# A nanobody interface with a nuclear transport factor 2 family protein

The surface covered by this nanobody is formed by helices and neighbouring strands of a nuclear transport factor 2 family protein from an unclassified Pelagibacterium. It combines charged helical side chains with aromatic and aliphatic patches.

Target sequence: MKRAKSDFDAFFQSYVRAYNRSLGESVDVHGIRSHFSESFIAAGPGTVMTGDNDETFTETLQKGYAFYKSIGTRRMEVTSVEVTDIDEEHYLAKVGYQAQYEKDGEAIAIPFCVSYLLEERDGRLKVFGFVAGDEMELYRQHGLIER

Starting nanobody: QVQLVESGGGLVQAGGSLRLSCAVSGRTISDYDTGWFRQAPGKEREFVATILSDINIPLYADSVKGRFTISRDTAKNMVFLQMNSLKIEDTALYYCAVDRFHYLGGRPFLHEDTYWGQGTQVTVSS

Backbone model:
């Protein structure tokens, strides 16, 4: 591994801190966007899309955090980071998370994973792609949204 | 080909109400996220409210929650924003927007184009 494992741990802890700040009064747009390349690929069940790290992404983030708050999201934690080198400047990171929710006074915890493509850019790590599972189905299964 | 026409803006005193309308052509709104953004002078355009097509639920920015209500009439292909208890801070150009959000990893990332109207001015006076 060309980078120390602790660099990847710090990267995802930094991302999760920005995520958790964004559940507050305003979205930490700069904190979130600083983790992404200028362009990136986003994929999930039945879809592959491209995104640009621009003002459209900022508008998307505002809607996204409104959604997270609407389903009762309280915080997210990194539970694991598994890294595979692709080459000297590119990495695959499989990241485990656990998110905490509150619904009707009851605490709900949901584990999930996201796979990330990371690049070296000017001495920093940046996400240039990710693959996520069907989080909407997880929300339905746990009663956070209607079926 | 896609057109969004907003109406219902105007001048209103603080504490008053307005109802914005958006007539959409070229897209069937039941297939899309349809909602409202606003832009005050010297500020970035900000999210106000939307109806998520996948699950048919409304979302609101914290600043308008409890005061604004979004609704739609899918038969007429129209979207509405009922704005109550208006504050001076609500003064802005209000844009109707049509897009399709895909919720990947709990973060909506758009690939499809967002369609915008020309906007309707809302001015709240003391």
């Amino acid at each position: 591994m060309k980078r120390a494992k602790s660099d990847f741990d710090a990267f995802f802890q930094s991302y999760v801190r920005a995520y958790n700040r964004s559940l507050g009064e305003s979205v930490d747009v700069h904190g979130i966007r600083s983790h992404f390349s200028e362009s990136f690929i986003a994929a999930g069940p039945g879809t592959v899309m491209t995104g640009d790290n621009d003002e459209t992404f900022t508008e998307t983030l505002q809607k996204g955090y409104a959604f997270y708050k609407s389903i009762g999201t309280r915080r997210m934690e990194v539970t694991s980071v598994e890294v595979t080198d692709i080459d000297e400047e590119h990495y695959l990171a499989k990241v485990g998370y656990q998110a905490q929710y509150e619904k009707d006074g009851e605490a709900i915890a949901i584990p999930f994973c996201v796979s990330y493509l990371l690049e070296e850019r000017d001495g920093r790590l940046k996400v240039f792609g990710f693959v996520a599972g069907d989080e909407m189905e997880l929300y339905r299964q746990h009663g956070l949204i209607e079926r | 080909q896609v057109q969004l026409v907003e109406s219902g803006g105007g001048l209103v005193q603080a504490g008053g109400s307005l109802r914005l309308s958006c007539a959409v052509s070229g897209r069937t709104i039941s297939d899309y996220d349809t909602g409202w953004f606003r832009q005050a002078p010297g500020k970035e355009r900000e999210f106000v409210a939307t109806i998520l097509s996948d699950i048919n639920i409304p979302l609101y920015a914290d600043s308008v929650k409890g005061r604004f209500t979004i609704s739609r009439d899918t038969a007429k292909n129209m979207v509405f924003l009922q704005m109550n208890s208006l504050k001076i801070e609500d003064t802005a150009l209000y844009y109707c927007a049509v897009d399709r959000f895909h919720y990947l990893g709990g973060r909506p990332f758009l690939h499809e184009d967002t369609y915008w109207g020309q906007g309707t001015q809302v001015t709240v006076s003391s």

All structures and outcomes described here are computational predictions, not experimental measurements. Residues are numbered sequentially along each chain, without an antibody numbering scheme. Mutations are always in the binder, and each variant is made from and compared with the parent sequence, the best design up to that point.

## The helix around target Lys63 and the adjoining strands

Variant 1 has glutamate in place of Asp33 and asparagine in place of Leu110; in short, binding is likely much worse. Glu33 keeps the salt bridge to target Lys63, and Asn110 rests on target Gly51, which the leucine only grazes. Elsewhere, the binder's CDR3 loop loses contacts with target Thr60, Ala42 and Tyr68, so the cost may be indirect.

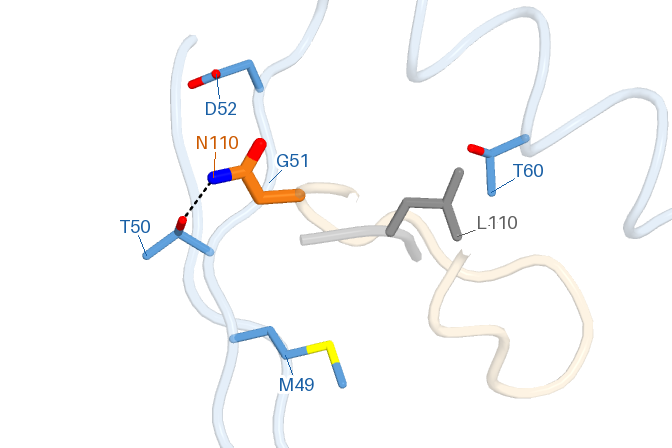
Asparagine in place of Leu110 near target Met49, Gly51 and Thr60, with the old side chain gray, the new one orange and target residues blue. Throughout, dashed lines are the polar contacts of just the one model drawn; a bond that most other predictions lack is treated as absent in the text.

Variant 2 has phenylalanine in place of Leu59, glutamate in place of Leu110 and glutamine in place of Glu112, which the model suggests leave affinity far lower than before. In the parent sequence, Leu59 lies against target Phe67, while Leu110 and Glu112 skim target Met49. The variant cannot be placed reliably, so its contacts offer no explanation.

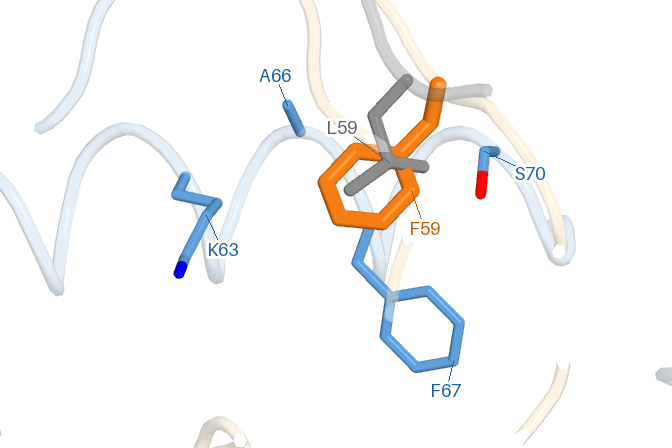
Phenylalanine in place of Leu59, beside target Ala66, Phe67 and Ser70.

Variant 3, with glutamate in place of Asp33, threonine in place of Leu59 and glutamine in place of Pro108, is predicted to be a much weaker binder than the parent sequence. Its binding geometry is uncertain. Polar replacements may poorly suit the packing of Leu59 on target Phe67 and of Pro108 on target Thr60 and Gly64.

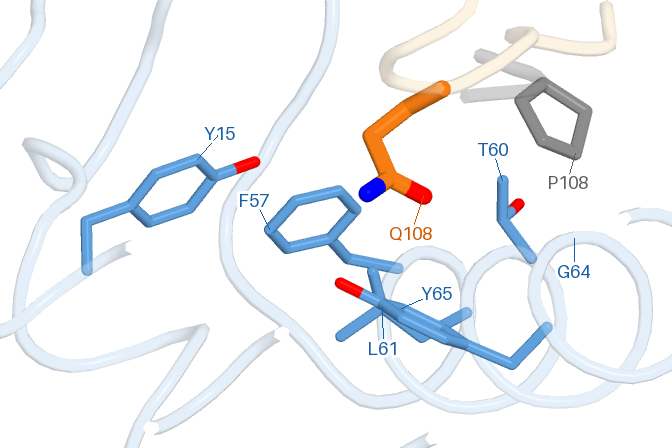
Glutamine in place of Pro108, near target Phe57, Thr60 and Gly64.

Under the mutations of variant 4, phenylalanine in place of Ile55, lysine in place of Gly105 and leucine in place of both Gly106 and Phe109, predicted binding is worse. Phe55 extends to target Phe67 and Ile145, and Lys105 and Leu106 reach target Met76 and Phe112. However, position 106 trades backbone hydrogen bonding to target Tyr68 and Glu135 for target Tyr15, and position 109 leaves target Phe40, Ala42 and Phe130. The added packing may not repay this rearrangement.

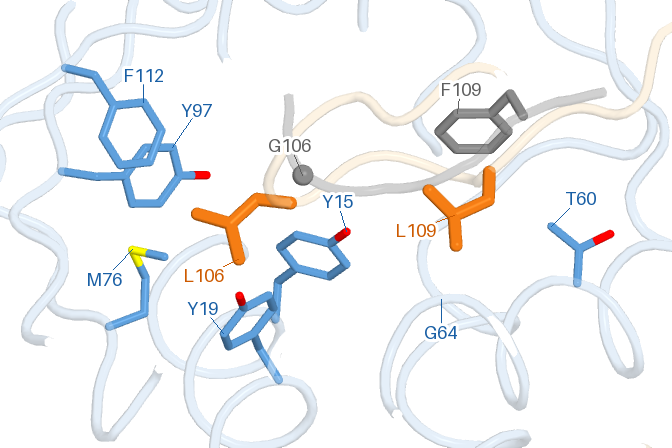
Leucine in place of Gly106 and Phe109, near target Tyr15, Tyr19, Thr60 and Gly64, with the old binder superposed on the new pose.

## CDR2, CDR3 and the surfaces around target Met136 and Met49

Once variant 5 introduces glutamate in place of Asp54 and serine in place of His111, the nanobody is expected to bind more tightly. Asp54 has no stable partner, whereas the longer Glu54 lies against target Met136 and forms a salt bridge with target Arg140. Ser111 largely gives up the histidine's packing on target Met49. CDR3 also settles differently, with Leu110 on the target's strands and Phe109 against target Gly64, Phe67 and Tyr68. Either mutation could contribute, and both are carried forward.

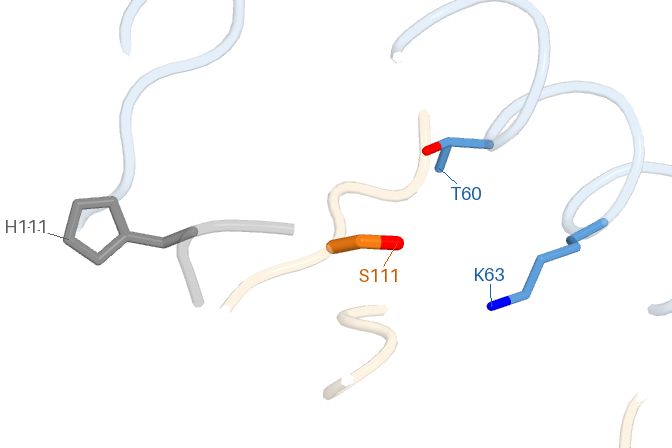
Serine in place of His111, near target Thr60 and Lys63, with the old binder superposed on the new pose.

With glutamate in place of Asp99 and serine in place of Leu110, in variant 6, the modelled association seems to deteriorate. Glu99 preserves the salt bridge to target Lys63. Leu110 in the parent sequence covers target Phe40, Ala42, Met49 and Gly51, but serine only brushes that methionine, making lost hydrophobic packing a plausible cause.

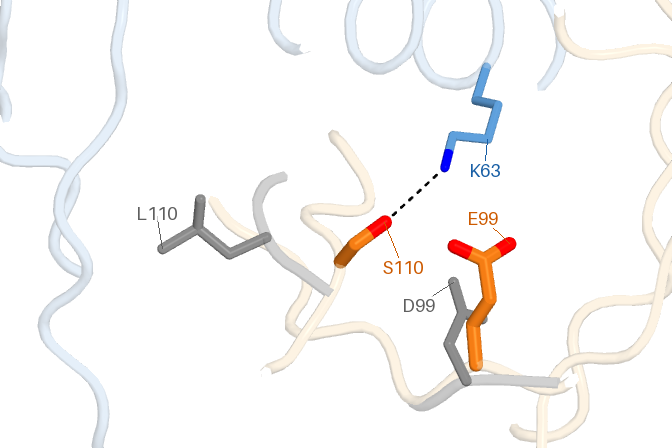
Serine in place of Leu110 and glutamate in place of Asp99, with target Lys63 and the old binder superposed on the new pose.

Variant 7 has phenylalanine in place of both Tyr103 and Leu104, and proline in place of Phe109; in short, binding is likely better. Phe103 stays against target Phe67, Tyr68, Glu135 and Met136, although the tyrosine's hydrogen bonds are gone. Phe104 keeps the leucine's contacts with target Ala42 and Met49 and adds target Ala43, Thr47 and Phe130, suggesting that a broad nonpolar ring suits these strands. Pro109 sits on target Thr60 and may stiffen the loop. The mutations are carried forward together, their separate effects unknown.

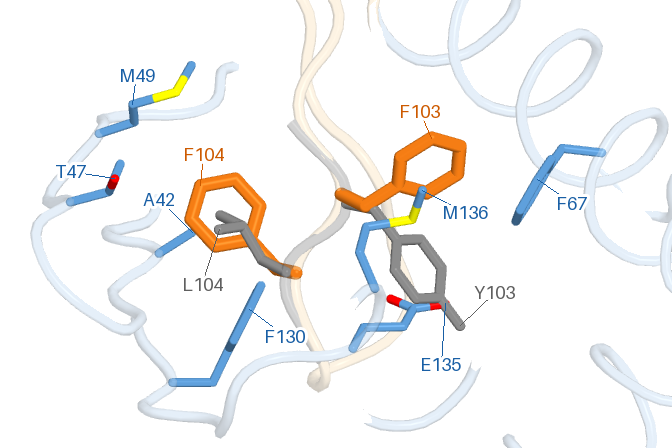
Phenylalanine in place of Leu104 and Tyr103, among target Ala42, Met49, Phe67, Phe130 and Met136.

## The CDR3 tip and its flanking contacts

Variant 8 has glutamate in place of Pro108 and threonine in place of Ser111, which the model suggests leave affinity far lower. No dependable complex emerges. In the parent sequence, Ser111 hydrogen bonds to target Thr60, and Pro108 now lies among target Phe36, Phe57 and Phe130, where burying a carboxylate would probably be costly.

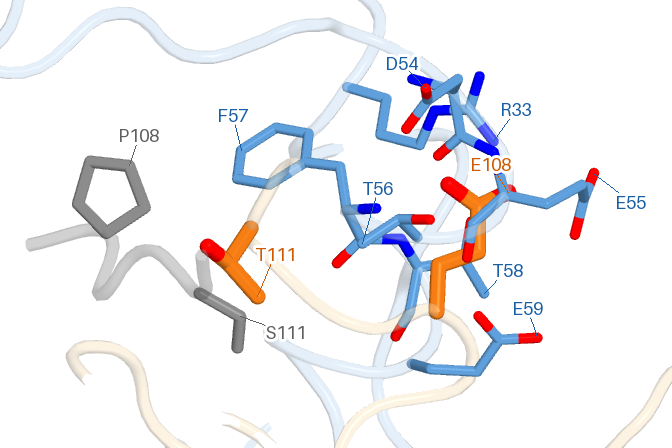
Glutamate in place of Pro108 and threonine in place of Ser111, near target Arg33, Glu55 and Phe57, with the variant superposed on the earlier pose.

Variant 9, with glutamine in place of Thr50 and glycine in place of Ser111, is predicted to be a much weaker binder than the parent sequence. Gln50 adds a hydrogen bond to target Lys63, but Gly111 loses the serine's bond to target Thr60, and binder Arg107 slips off target Tyr68 and Glu135. A more flexible, less anchored loop is one possible reason.

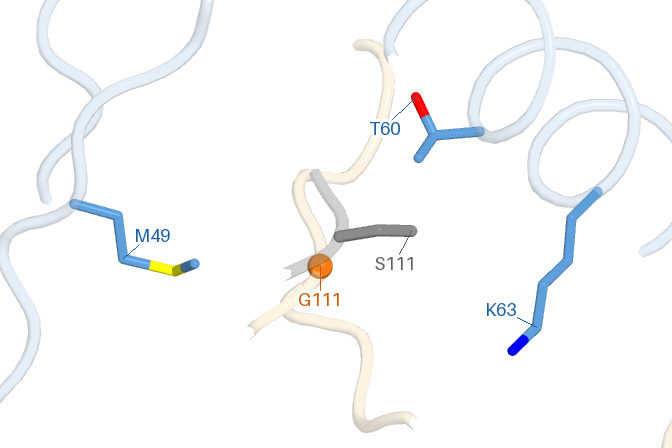
Glycine in place of Ser111, near target Met49, Thr60 and Lys63.

Under the mutations of variant 10, arginine in place of Asp99, methionine in place of both Phe103 and Arg107, and isoleucine in place of Pro108, computed binding is far worse. Met103 and Ile108 keep their predecessors' partners. Arg99, however, puts a positive charge beside target Lys63 where aspartate forms a salt bridge, and Met107 lacks the arginine's bridge to target Glu135. Electrostatics probably contribute.

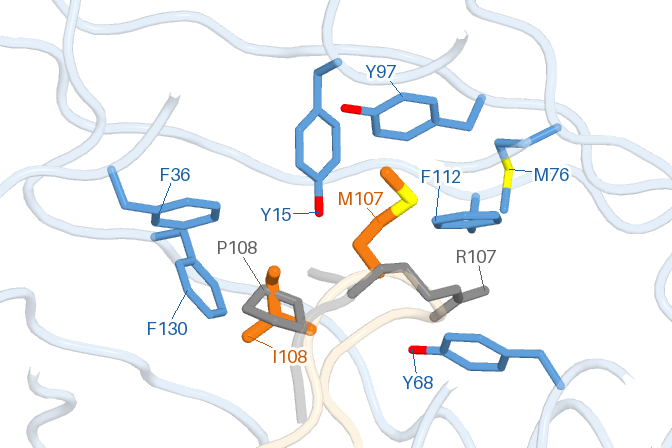
Methionine in place of Arg107 and isoleucine in place of Pro108, among target Tyr15, Phe36, Phe112 and Phe130.

Once variant 11 introduces glutamate in place of Asp99, valine in place of Phe103 and phenylalanine in place of Gly106, the nanobody is expected to bind far more loosely. Glu99 still pairs with target Lys63, but the short Val103 misses target Glu135 and Met136. Phe106 reaches target Met76 and Phe112 while binder Phe104 leaves target Ala43 and Thr47, suggesting that the added bulk displaces the loop.

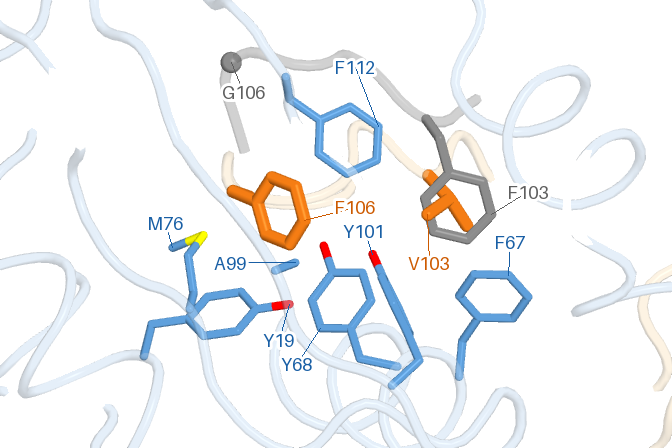
Phenylalanine in place of Gly106 and valine in place of Phe103, near target Phe67, Tyr68, Met76 and Phe112, with the old binder superposed on the new pose.

With tryptophan in place of Thr50, tyrosine in place of Phe101, valine in place of Leu110 and aspartate in place of Glu112, in variant 12, the modelled association seems to deteriorate sharply. Trp50 still meets target Lys63, but Tyr101 loses the phenylalanine's hold on target Thr60, Lys63 and Gly64. Val110 no longer reaches target Phe40, Gly51 or Phe57, and Asp112 draws back from target Met49. Thinner packing on both helix and strands may account for the result.

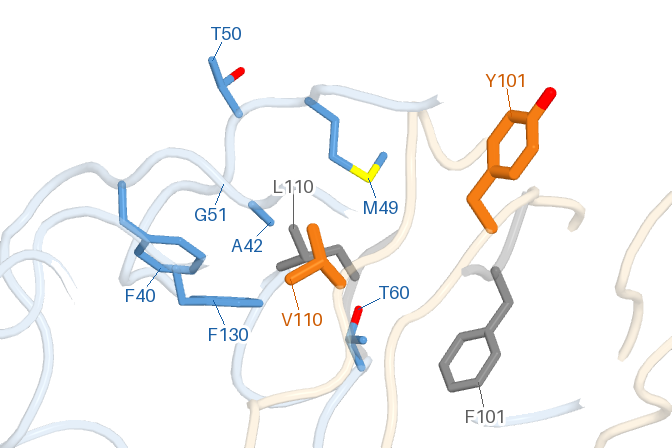
Valine in place of Leu110 and tyrosine in place of Phe101, near target Phe40, Ala42, Met49 and Thr60.

Variant 13 has tryptophan in place of Asn56, threonine in place of Leu59 and tyrosine in place of Phe104; in short, binding is likely much worse. Position 56 has no lasting contact either way, and Thr59 stays on target Ala66 and Phe67. Of the phenylalanine's partners, Tyr104 retains only target Phe130, perhaps because its hydroxyl fits poorly against the largely nonpolar strands.

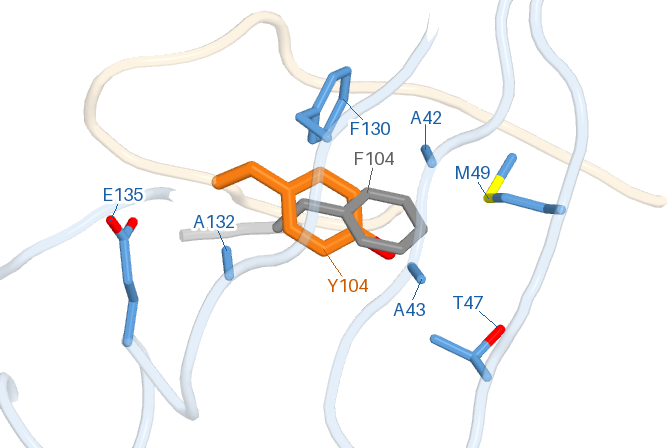
Tyrosine in place of Phe104, near target Ala42, Thr47, Met49 and Phe130.

Variant 14 has glycine in place of Thr50 and arginine in place of Phe103, which the model suggests leave affinity lower than before. Gly50 loses the contact with target Lys63. Arg103 keeps target Phe67 and Met136 but not target Tyr68 or Glu135, so it appears to bring charge onto a hydrophobic patch without a compensating salt bridge.

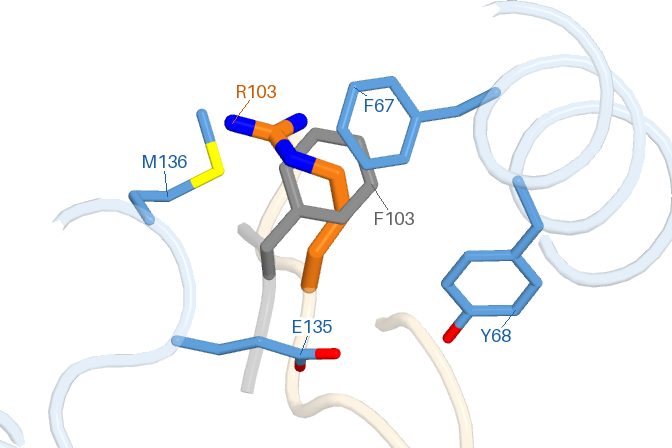
Arginine in place of Phe103, near target Phe67, Tyr68, Glu135 and Met136.

Variant 15, with aspartate in place of Phe103, serine in place of Pro108 and alanine in place of both Gly106 and Pro109, is predicted to be a much weaker binder than the parent sequence. Its contacts cannot be assigned with confidence. Small polar residues probably substitute badly for Phe103 and Pro108 against the target's aromatic rings, and removing the prolines may loosen the loop.

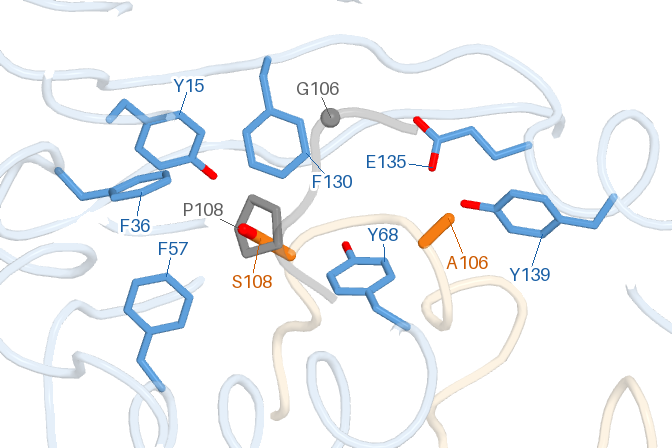
Serine in place of Pro108 and alanine in place of Gly106, near target Tyr15, Phe36, Phe57 and Phe130.

Under the mutations of variant 16, glutamine in place of Thr50 and tyrosine in place of Pro108, predicted binding is far worse. Gln50 stays against target Lys63, and Tyr108 adds target Ile32 and Phe40 to the proline's partners, while binder Leu110 loses target Gly51. These contacts do not explain so large a decline. Gln50 also occurs in variant 9 but is never tested alone.

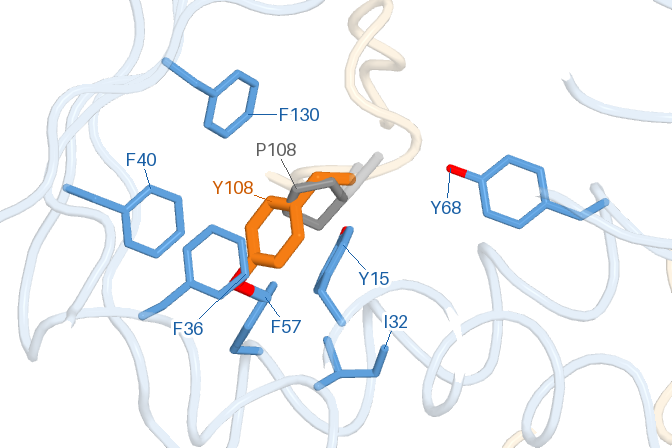
Tyrosine in place of Pro108, among target Ile32, Phe36, Phe40, Phe57 and Phe130.

Once variant 17 introduces phenylalanine in place of Ile29, serine in place of Ile57, lysine in place of Arg107 and valine in place of Pro108, the nanobody is expected to bind more tightly. Positions 29 and 57 make no persistent target contact before or after. Lys107 gives up the arginine's salt bridge to target Glu135 but hydrogen bonds to target Tyr101 and Tyr139, its chain lying along target Tyr19, Tyr68, Met76 and Phe112. Val108 adds target Phe40 to the proline's aromatic neighbours. A better fit at the loop tip is plausible, although no mutation is isolated, and all are retained.

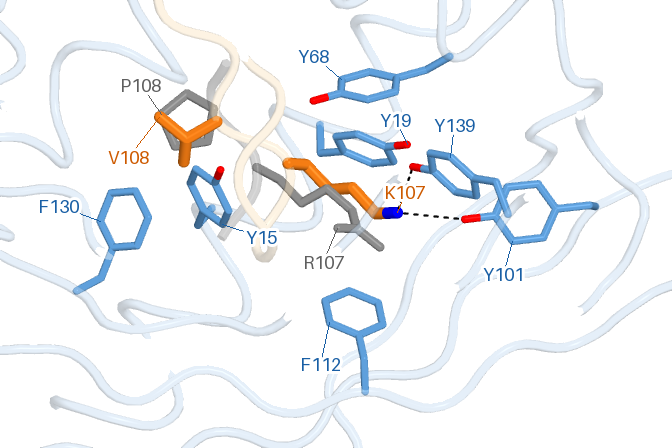
Lysine in place of Arg107 and valine in place of Pro108, among target Tyr19, Tyr68, Tyr101, Phe130 and Tyr139.

## The complete interface

Variant 17 is the best design overall. It includes the mutations of variants 5 and 7 and is predicted to bind far better than the starting nanobody, with a confidently modelled interface.

Final nanobody: QVQLVESGGGLVQAGGSLRLSCAVSGRTFSDYDTGWFRQAPGKEREFVATILSEINSPLYADSVKGRFTISRDTAKNMVFLQMNSLKIEDTALYYCAVDRFHFFGGKVPLSEDTYWGQGTQVTVSS

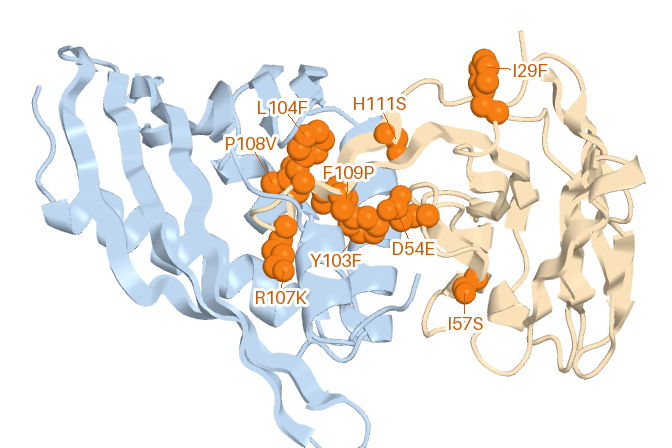
The whole final complex, with the target pale blue, the binder pale orange and side chains that differ from the start shown as orange spheres.

The predictions favor a largely hydrophobic CDR3 with closely matched side chain sizes, although each preference is inferred from combined mutations. Binder Phe101 and Phe103 cover the target's helices, Phe104 and Leu110 cover its strands, and a compact nonpolar residue at 108 sits among target Phe36, Phe40, Phe57 and Phe130. Binder Lys107 supplies both packing and hydrogen bonds, and the favored loop has glycine at 106, proline at 109 and serine at 111.

Around this core, the predictions favor complementary charges: binder Asp33 and Asp99 against target Lys63, binder Glu54 against target Arg140, and the unvaried framework residues Arg45 and Asp62 against target Glu59 and Lys69, respectively. They disfavor variants with positive charge at binder position 99, a ring hydroxyl at 101 or 104, a nonaromatic residue at 103, a side chain at 106, polar or bulky residues at 108, or replacements for Thr50, Leu59 and Leu110. Extra contacts alone do not ensure better predicted binding.